# Mutational analysis of a minibinder against a bacterial acylphosphatase

The target is a bacterial acylphosphatase, a small enzyme that hydrolyses acyl phosphates. The binder is a helical minibinder of 69 residues. All structures and binding outcomes described here come from computational prediction, and none has been measured experimentally.

Target sequence: MIRKHVIVQGHVQGVGFRYYTRGKAERWGLTGYVHNLPDGSVEVEIEGEQAAVARMLAWLQTGPSSAVVAQTRVKDVPVTGESRFSVIH

Starting binder sequence: SVIDIIEEKAKEIIDSLKIKPEDSEQMLINRLDSEIEKLFEKYGSPEEEEEIPNLFKRMAERLKRKINQ

Computed backbone of the complex, before any changes:
């Protein structure tokens, strides 16, 4: 079990990013959260099996089809043992 | 279809919205996205995944038109 903190920058709000991120997390067995930040970026934390986390990190480089991802910043954070994936509104 | 139901309800939310002078476009778009996400939770997702980003985009455009009225 590993956990990553990710900041996604670009044209990434108003394009369904949080909706798709939750869908992928649920499908791939990941917990954590996704959150729109005031600066226009999307904050994601994902916790799970190393292969599933790697799969999500790869998808976050592109996002949904309407998004334009310019940059991602990824760092390791401690696992928390969360039981669900949440969209922060 | 599910997408048509959600689009109709999202249009109703936008059309009934009372926009105040202190409301920013970014804040209203973020709020709209959250409402659409709640609608997908309630009514389910369509199988045509390409339609979902297009829905979000169409609704953001409708909201921007209302803001500029």
């Amino acid at each position: 079990m590993i956990r990553k903190h990710v900041i996604v920058q670009g044209h990434v709000q108003g394009v369904g990013f949080r909706y798709y991120t939750r869908g992928k997390a649920e499908r791939w067995g990941l917990t954590g959260y996704v959150h729109n930040l005031p600066d226009g970026s999307v904050e994601v934390e994902i916790e799970g099996e190393q292969a599933a986390v790697a799969r999500m990190l790869a998808w976050l480089q592109t996002g949904p089809s309407s998004a334009v991802v310019a940059q991602t910043r990824v760092k390791d954070v401690p696992v928390t043992g969360e039981s669900r994936f949440s969209v922060i509104h | 279809s599910v997408i048509d139901i959600i689009e109709e309800k999202a249009k109703e939310i936008i059309d009934s919205l009372k926009i105040k002078p202190e409301d920013s476009e970014q804040m209203l778009i973020n709020r709209l996205d959250s409402e659409i996400e709640k609608l997908f939770e309630k009514y389910g997702s369509p199988e045509e995944e390409e339609e979902i980003p297009n829905l979000f985009k169409r609704m953001a455009e409708r909201l921007k038109r209302k803001i500029n009225q």

The site on the target comprises a loop from Gln13 to Gly16, a helix bearing Arg18, Tyr19, Tyr20, Arg22, Lys24 and Arg27, and the neighbouring stretches Asn36 to Gly40, Pro64 to Ser66 and Val87 to His89. Mutations always refer to the binder. Each variant is made from, and compared with, the best design so far, called the incumbent. The first incumbent is the starting design, which the prediction cannot place on the target with confidence.

1. The first variant, p.Asn30Trp + p.Ser34Glu + p.Phe56Tyr, alters two polar residues of binder helix 2 and an aromatic residue of helix 3, none with an established target partner. It is predicted to weaken binding. The complex remains uncertain, so the loss has no structural explanation.

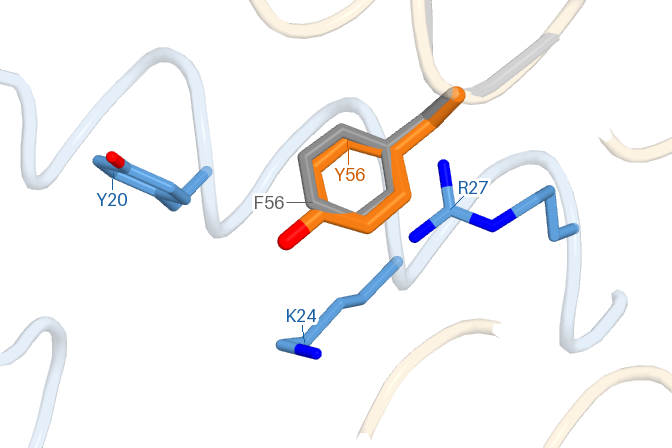
The p.Phe56Tyr site with target Tyr20, Lys24 and Arg27, the old binder laid onto the new pose; in close-ups the old side chain is gray, the new one orange and target residues blue. In every panel, a dashed line is a polar contact in that particular model; only those that persist from model to model count as bonds in the text.

2. In p.Ile29Thr + p.Ser34Glu + p.Glu37Trp, all the mutations fall in helix 2, where the original contacts are unknown. The variant comes out behind in the prediction. Moving a negative charge along the helix and adding a large aromatic ring yields no reliable binding mode.

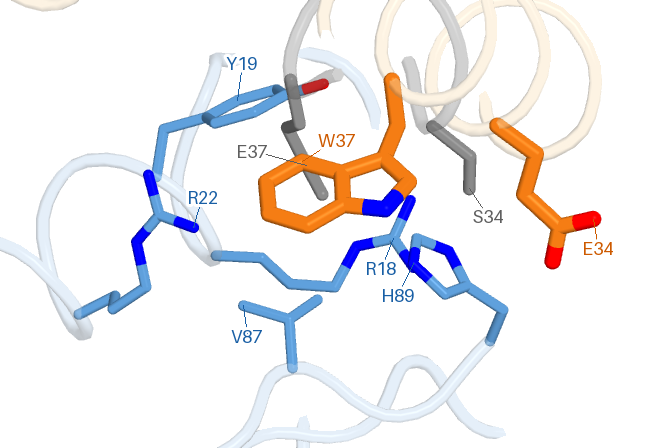
The p.Glu37Trp and p.Ser34Glu sites with target Arg18, Tyr19, Arg22, Val87 and His89.

3. The combination p.Asp33Pro + p.Glu37Asn + p.Phe40Ile removes two carboxylates and a ring from helix 2, again with no known partners. It underperforms in silico, and its placement is unresolved. Proline lacks the amide hydrogen needed within a helix and may disturb this one, although its effect is not isolated.

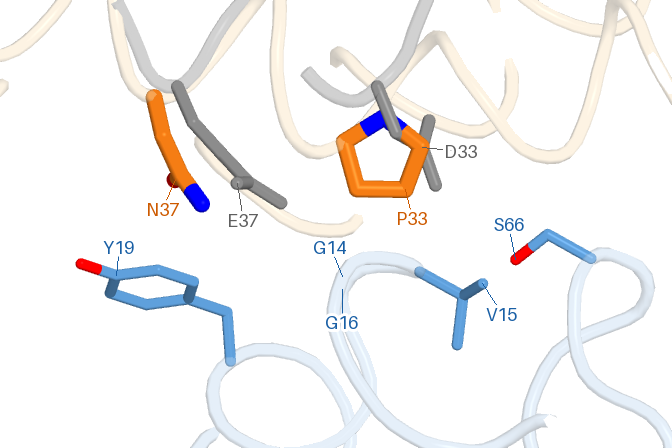
The p.Asp33Pro and p.Glu37Asn sites with target Gly14, Val15, Gly16, Tyr19 and Ser66, the old binder laid onto the new pose.

4. Next, p.Asn30Ser + p.Ser34Thr + p.Phe56Gln pairs mild polar exchanges in helix 2 with the loss of a ring in helix 3. No contacts can be assigned to the outgoing residues. The variant is inferior by the score, and the model is too uncertain to say why.

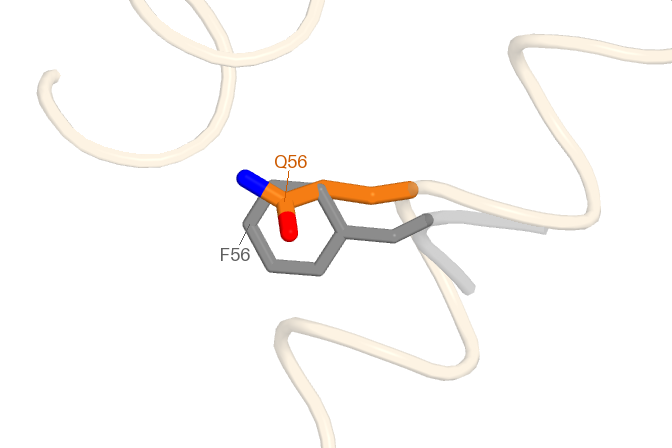
The p.Phe56Gln site, the old binder laid onto the new pose, with no target residue near enough to draw.

5. With p.Asn30Tyr + p.Ser34Asp, an aromatic and an acidic residue sit one turn apart on helix 2, replacing residues of undefined role. Predicted binding weakens. Neither new side chain finds a dependable partner on the target.

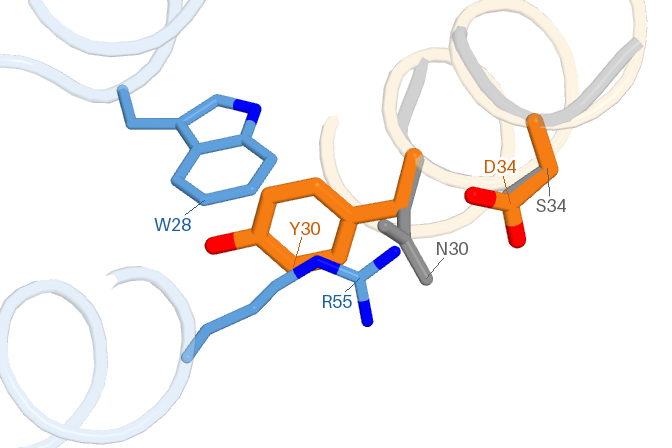
The p.Asn30Tyr and p.Ser34Asp sites with target Trp28 and Arg55, the old binder laid onto the new pose.

6. The variant p.Gln26Leu + p.Asp33Gln + p.Ser34Asp makes the start of helix 2 more hydrophobic and shifts an aspartate by one position. The old residues have no assignable contacts. It comes out behind the starting design in the prediction, with its orientation on the target still unsettled.

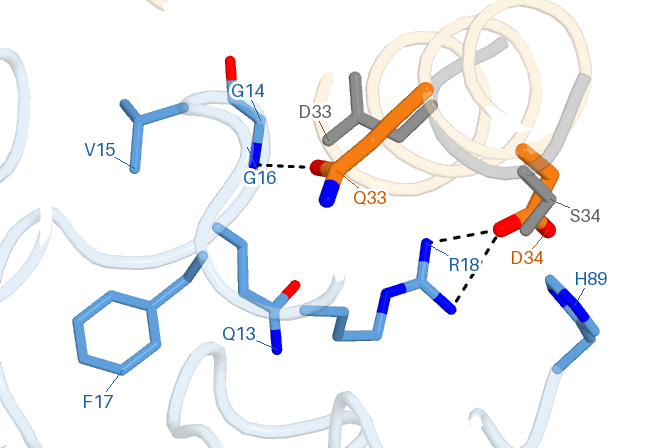
The p.Asp33Gln and p.Ser34Asp sites with target Gln13 to Arg18 and His89.

7. In p.Asp33Leu + p.Ser34Leu, adjacent polar residues of unknown role become a hydrophobic patch. This is predicted to weaken binding. No trustworthy complex emerges, suggesting that added hydrophobicity here is not enough to anchor the binder.

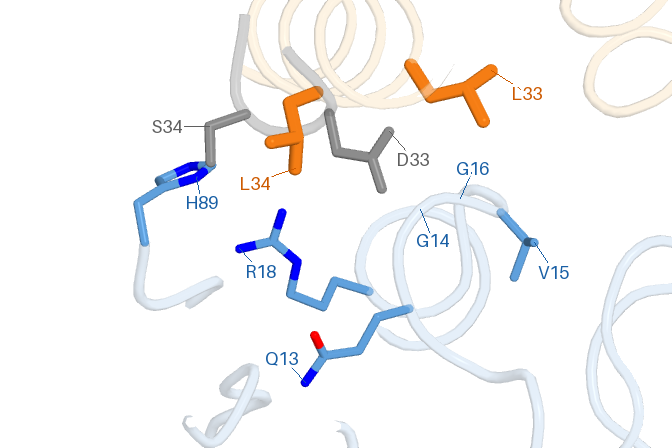
The p.Asp33Leu and p.Ser34Leu sites with target Gln13, Gly14, Val15, Gly16, Arg18 and His89.

8. The pair p.Asp33Tyr + p.Glu37Leu exchanges two acids on one face of helix 2, neither with a known partner, for bulky uncharged residues. The variant underperforms in silico and offers no interpretable interface. The starting design remains the incumbent.

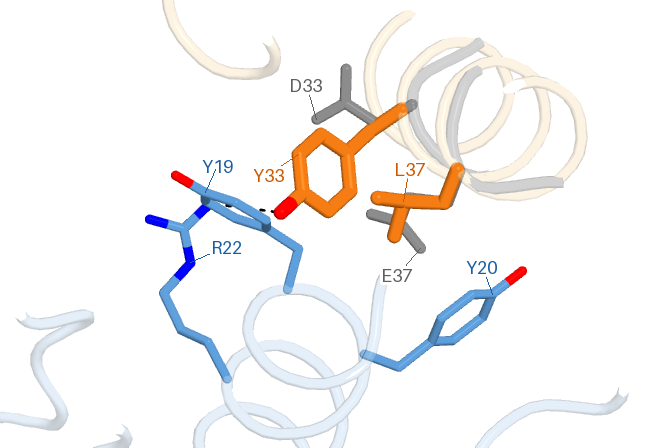
The p.Asp33Tyr and p.Glu37Leu sites with target Tyr19, Tyr20 and Arg22, the old binder laid onto the new pose.

9. The variant p.Gln26Asn + p.Lys38Glu + p.Phe56Tyr shortens an amide, reverses a charge on helix 2 and adds a hydroxyl to the helix 3 ring, all at positions without defined contacts. It is predicted to strengthen binding greatly and becomes the incumbent. The binder now has a well-defined placement. Asn26 hydrogen bonds to the backbone of target Pro38, and Tyr56 lies against target Gly14, Val15, Gly16 and Tyr19, where the glycines plausibly let a flat ring approach the main chain. Glu38 makes no persistent contact, but its charge may suit a site rich in arginine. No single mutation can take the credit, and Tyr56 was also present in variant 1, where it did not suffice.

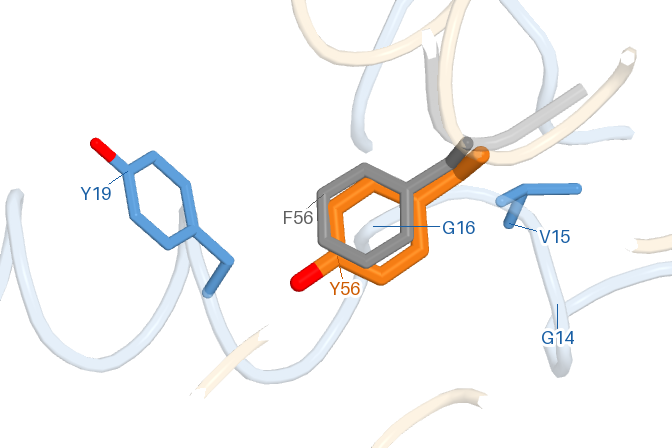
The p.Phe56Tyr site with target Gly14, Val15, Gly16 and Tyr19.

10. In p.Asn26Leu + p.Glu49Lys + p.Glu50Leu, Asn26 gives up the amide that bonds to the backbone of target Pro38. In helix 3, the outgoing Glu49 rests on target Tyr20 and makes a backbone hydrogen bond with it, while Glu50 only grazes that residue. The variant comes out far behind in the prediction, and the binder can no longer be placed reliably. Leucine cannot replace the amide's hydrogen bond, and the other mutations make helix 3 more positive near a basic target helix. Either could contribute.

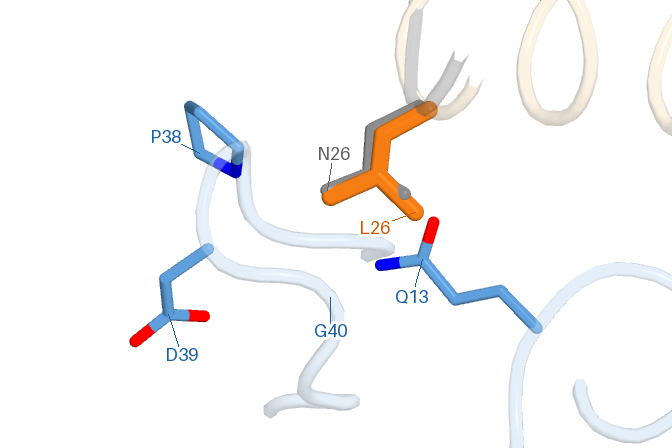
The p.Asn26Leu site with target Gln13, Pro38, Asp39 and Gly40.

11. The next combination is p.Glu37Tyr + p.Ile52Gly + p.Pro53Ile. Glu37 lies against target Arg18 and forms a salt bridge with it, and Ile52 contacts target Tyr19 and Tyr20. Pro53 meets target Tyr20 and Pro64 and makes a backbone hydrogen bond with target Ser66. The variant outperforms the incumbent in silico and replaces it. Tyr37 reaches target Tyr19, Val87 and His89 and hydrogen bonds to target Arg22. Gly52 keeps only a glancing contact with target Tyr20, while Ile53 fits against target Tyr20, Pro64 and Ser66. Elsewhere, binder Asp33 trades its bonds to target Asn36 and the Gly14 backbone for bonds to the Val15 and Gly16 backbone, still resting on Gly14, and binder Ile29 leaves target Gln13. Isoleucine may fill its largely nonpolar niche better than proline, with glycine easing the fit alongside, but the mutations are not separated.

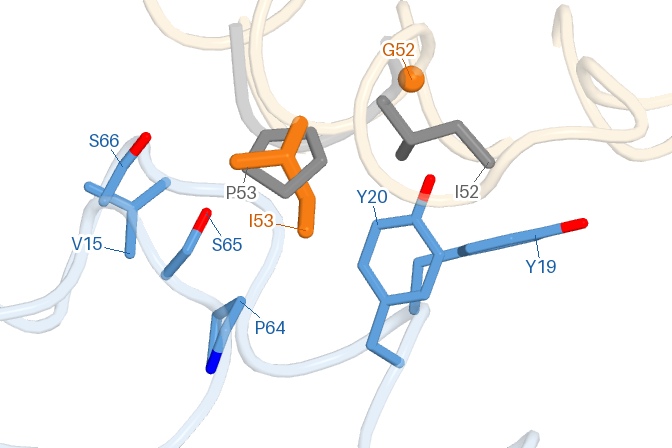
The p.Pro53Ile and p.Ile52Gly sites with target Val15, Tyr19, Tyr20, Pro64, Ser65 and Ser66.

12. The variant p.Asn26His + p.Ser34Gly + p.Glu41Asp spans helix 2. In the incumbent, Asn26 only brushes target Gln13, Ser34 hydrogen bonds to target Arg18 and His89 while lying against the latter, and Glu41 forms a salt bridge with target Arg22. The result is far inferior by the score. His26 gains a hydrogen bond to target Gln13 and Asp41 keeps the salt bridge, but Gly34 scarcely reaches either former partner. Loss of the serine hydroxyl, together with glycine's poor helix propensity, is the most plausible cause, though it is not tested alone.

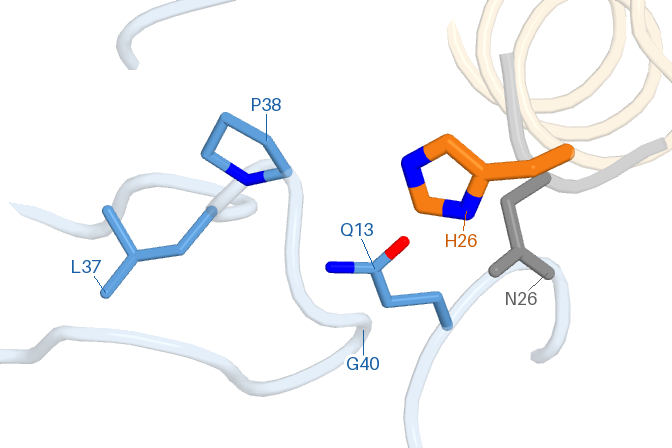
The p.Asn26His site with target Gln13, Leu37, Pro38 and Gly40.

13. Two starting residues return in p.Tyr37Glu + p.Tyr56Phe. Tyr37 contacts target Tyr19, Val87 and His89 and bonds to target Arg22, while Tyr56 now lies on target Val15, Gly16 and Tyr20. The variant comes out ahead in the prediction and becomes the incumbent. Glu37 recovers its salt bridge with target Arg18 and rests against that residue and Tyr19. Phe56 covers target Val15, Gly16, Tyr19 and Tyr20. Binder Asp33 returns to target Asn36 and the Gly14 backbone, and binder Ile29 to target Gln13. The restored charge pair and a plain ring in a largely nonpolar spot may both help. Neither tyrosine is therefore required. This design also differs from variant 9 at position 56 and, more substantially, by Gly52 and Ile53, which suggests that this pair drove the gain in variant 11.

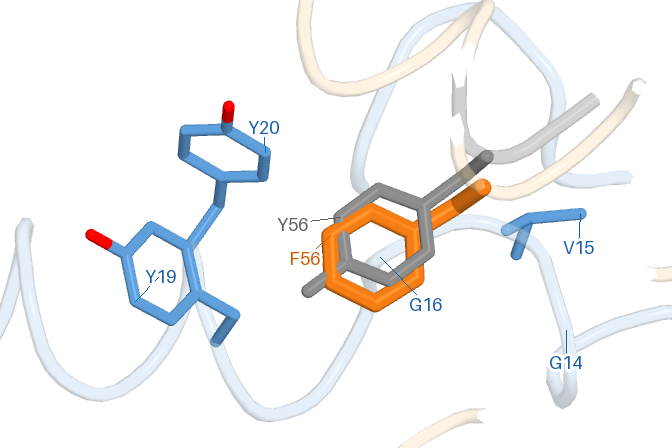
The p.Tyr56Phe site with target Gly14, Val15, Gly16, Tyr19 and Tyr20.

14. In p.Glu37Gly + p.Glu49Lys, an acid is removed from each interface helix. Glu37 pairs with target Arg18 and touches target Tyr19, while Glu49 lies on target Tyr20 and pairs with target Lys24. Binding is predicted to weaken sharply, and the model loses its defined binding mode. Neither replacement can form the old salt bridge, and Lys49 would probably face a like charge. Since tyrosine was tolerated at position 37, the loss of that acid alone may not explain the collapse.

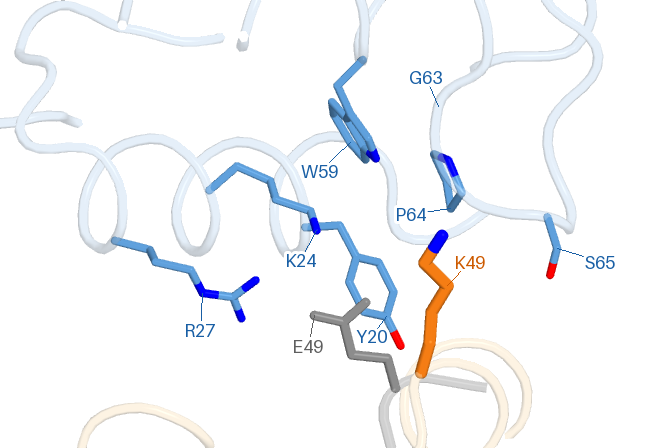
The p.Glu49Lys site with target Tyr20, Lys24, Arg27, Trp59, Gly63, Pro64 and Ser65.

15. The variant p.Phe40Ile + p.Glu49Lys + p.Lys57Glu replaces the ring that rests on target Tyr19, the acid that meets target Tyr20 and Lys24, and the lysine that lies against target Ser66. It underperforms by a wide margin in silico. Ile40 still touches target Tyr19, and Glu57 keeps its contact with target Ser66 and adds a hydrogen bond, as does binder Asn54. Lys49, however, has no stable partner. Binder Ile29 also leaves target Gln13, Asp33 loses its bond to target Asn36, and Glu37 no longer lies against target Arg18. Repulsion from target Lys24 is a reasonable inference, since Lys49 accompanies large losses in variants 10 and 14 too, although always with other mutations.

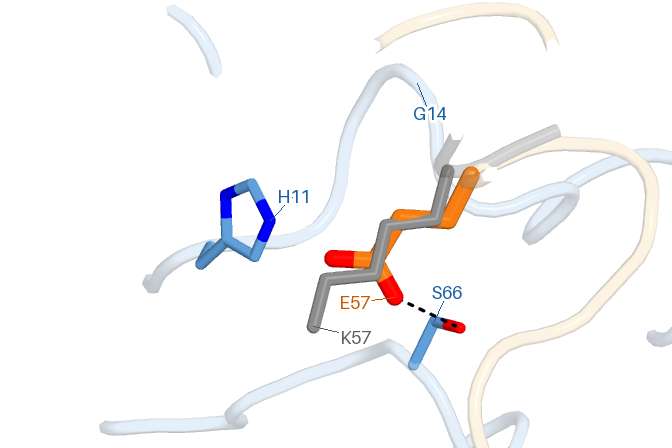
The p.Lys57Glu site with target His11, Gly14 and Ser66.

16. Successive turns of helix 3 change in p.Ile53Leu + p.Phe56His + p.Lys57Asn. Ile53 contacts target Tyr20, Pro64 and Ser66, Phe56 covers target Val15, Gly16, Tyr19 and Tyr20, and Lys57 touches target Ser66. The variant falls far behind in the prediction and has no dependable placement. The smaller, more polar histidine may fit poorly where phenylalanine and tyrosine are both accommodated, and leucine's different branching may also matter.

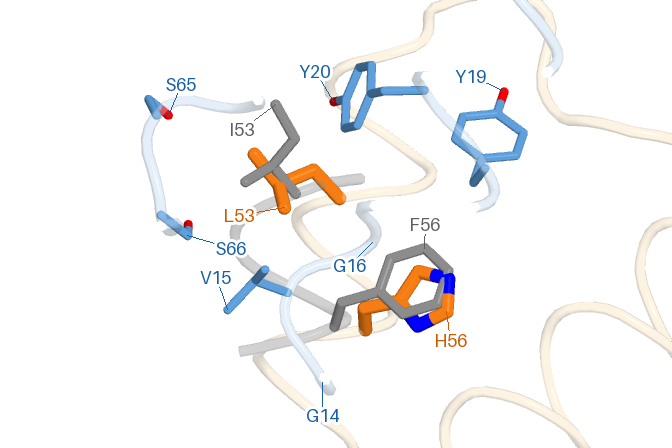
The p.Ile53Leu and p.Phe56His sites with target Gly14, Val15, Gly16, Tyr19, Tyr20, Ser65 and Ser66.

17. In p.Asp33Ile + p.Glu41Asp + p.Phe56Trp, the outgoing Asp33 bonds to target Asn36 and the Gly14 backbone, Glu41 pairs with target Arg22, and Phe56 sits on target Val15, Gly16, Tyr19 and Tyr20. The variant is markedly inferior by the score, and the complex becomes uncertain. Isoleucine cannot make the aspartate's hydrogen bonds, and tryptophan may be too large for the space beside the target loop. Asp41 is a less obvious cause, as it kept its salt bridge in variant 12, although that variant also lost heavily.

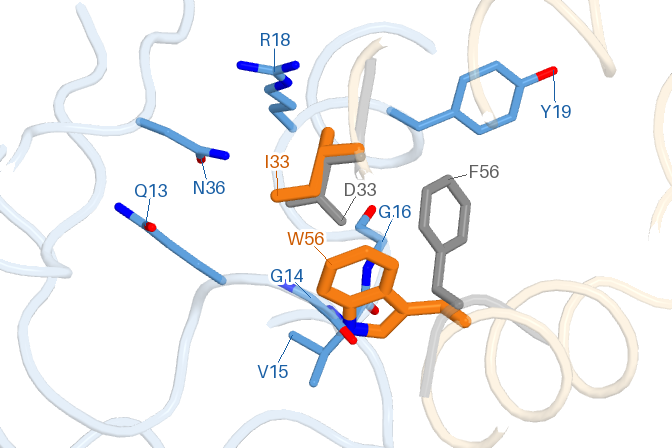
The p.Phe56Trp and p.Asp33Ile sites with target Gln13, Gly14, Val15, Gly16, Arg18, Tyr19 and Asn36, the variant laid onto the earlier design's pose.

The best design overall is variant 13, which carries p.Gln26Asn + p.Lys38Glu + p.Ile52Gly + p.Pro53Ile relative to the start. It is predicted to bind far more strongly than the starting design, through a confidently modelled interface.

Final binder sequence: SVIDIIEEKAKEIIDSLKIKPEDSENMLINRLDSEIEELFEKYGSPEEEEEGINLFKRMAERLKRKINQ

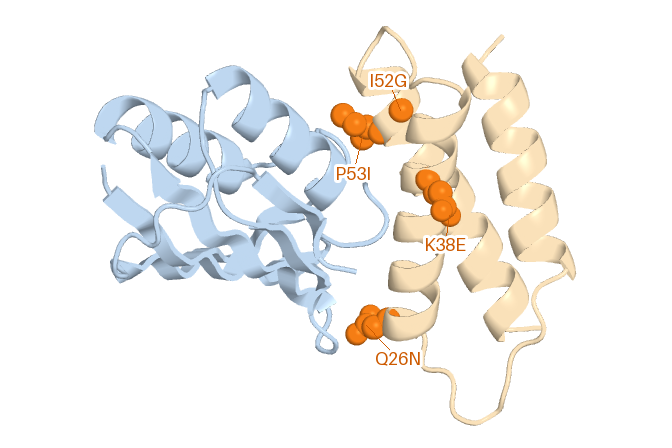
The whole final complex, with the target pale blue, the binder pale orange and the side chains that differ from the start as orange spheres.

Against this target, the predictions favor a binder with one largely polar helix and a second that supplies nonpolar packing. On helix 2, they favor Asn26 near the backbone of target Pro38, Asp33 bonding to target Gly14 and Asn36, and a small hydroxyl at position 34 for target Arg18 and His89, supported by binder Asn30 at target Arg18 and Asn36. Glutamates at binder positions 37, 41 and 49 answer target Arg18, Arg22 and Lys24 respectively, and another is retained at position 38 without a direct contact. On helix 3, the preferred arrangement is glycine at 52, isoleucine at 53 against target Tyr20 and Pro64, and a six-membered aromatic ring at 56, phenylalanine in the best design, over target Val15, Gly16, Tyr19 and Tyr20. Binder Phe40 and Ser45 also contact target Tyr19.

The predictions disfavor lysine at binder position 49 most consistently. Glycine at 34 or 37, hydrophobic replacements for Asn26 or Asp33, and histidine or tryptophan at 56 also occur only in variants that fall behind. Because every variant combines mutations, these are inferences about groups of changes, and they favor preserving charge pairing and close fit over simply adding bulk or an extra hydrogen bond.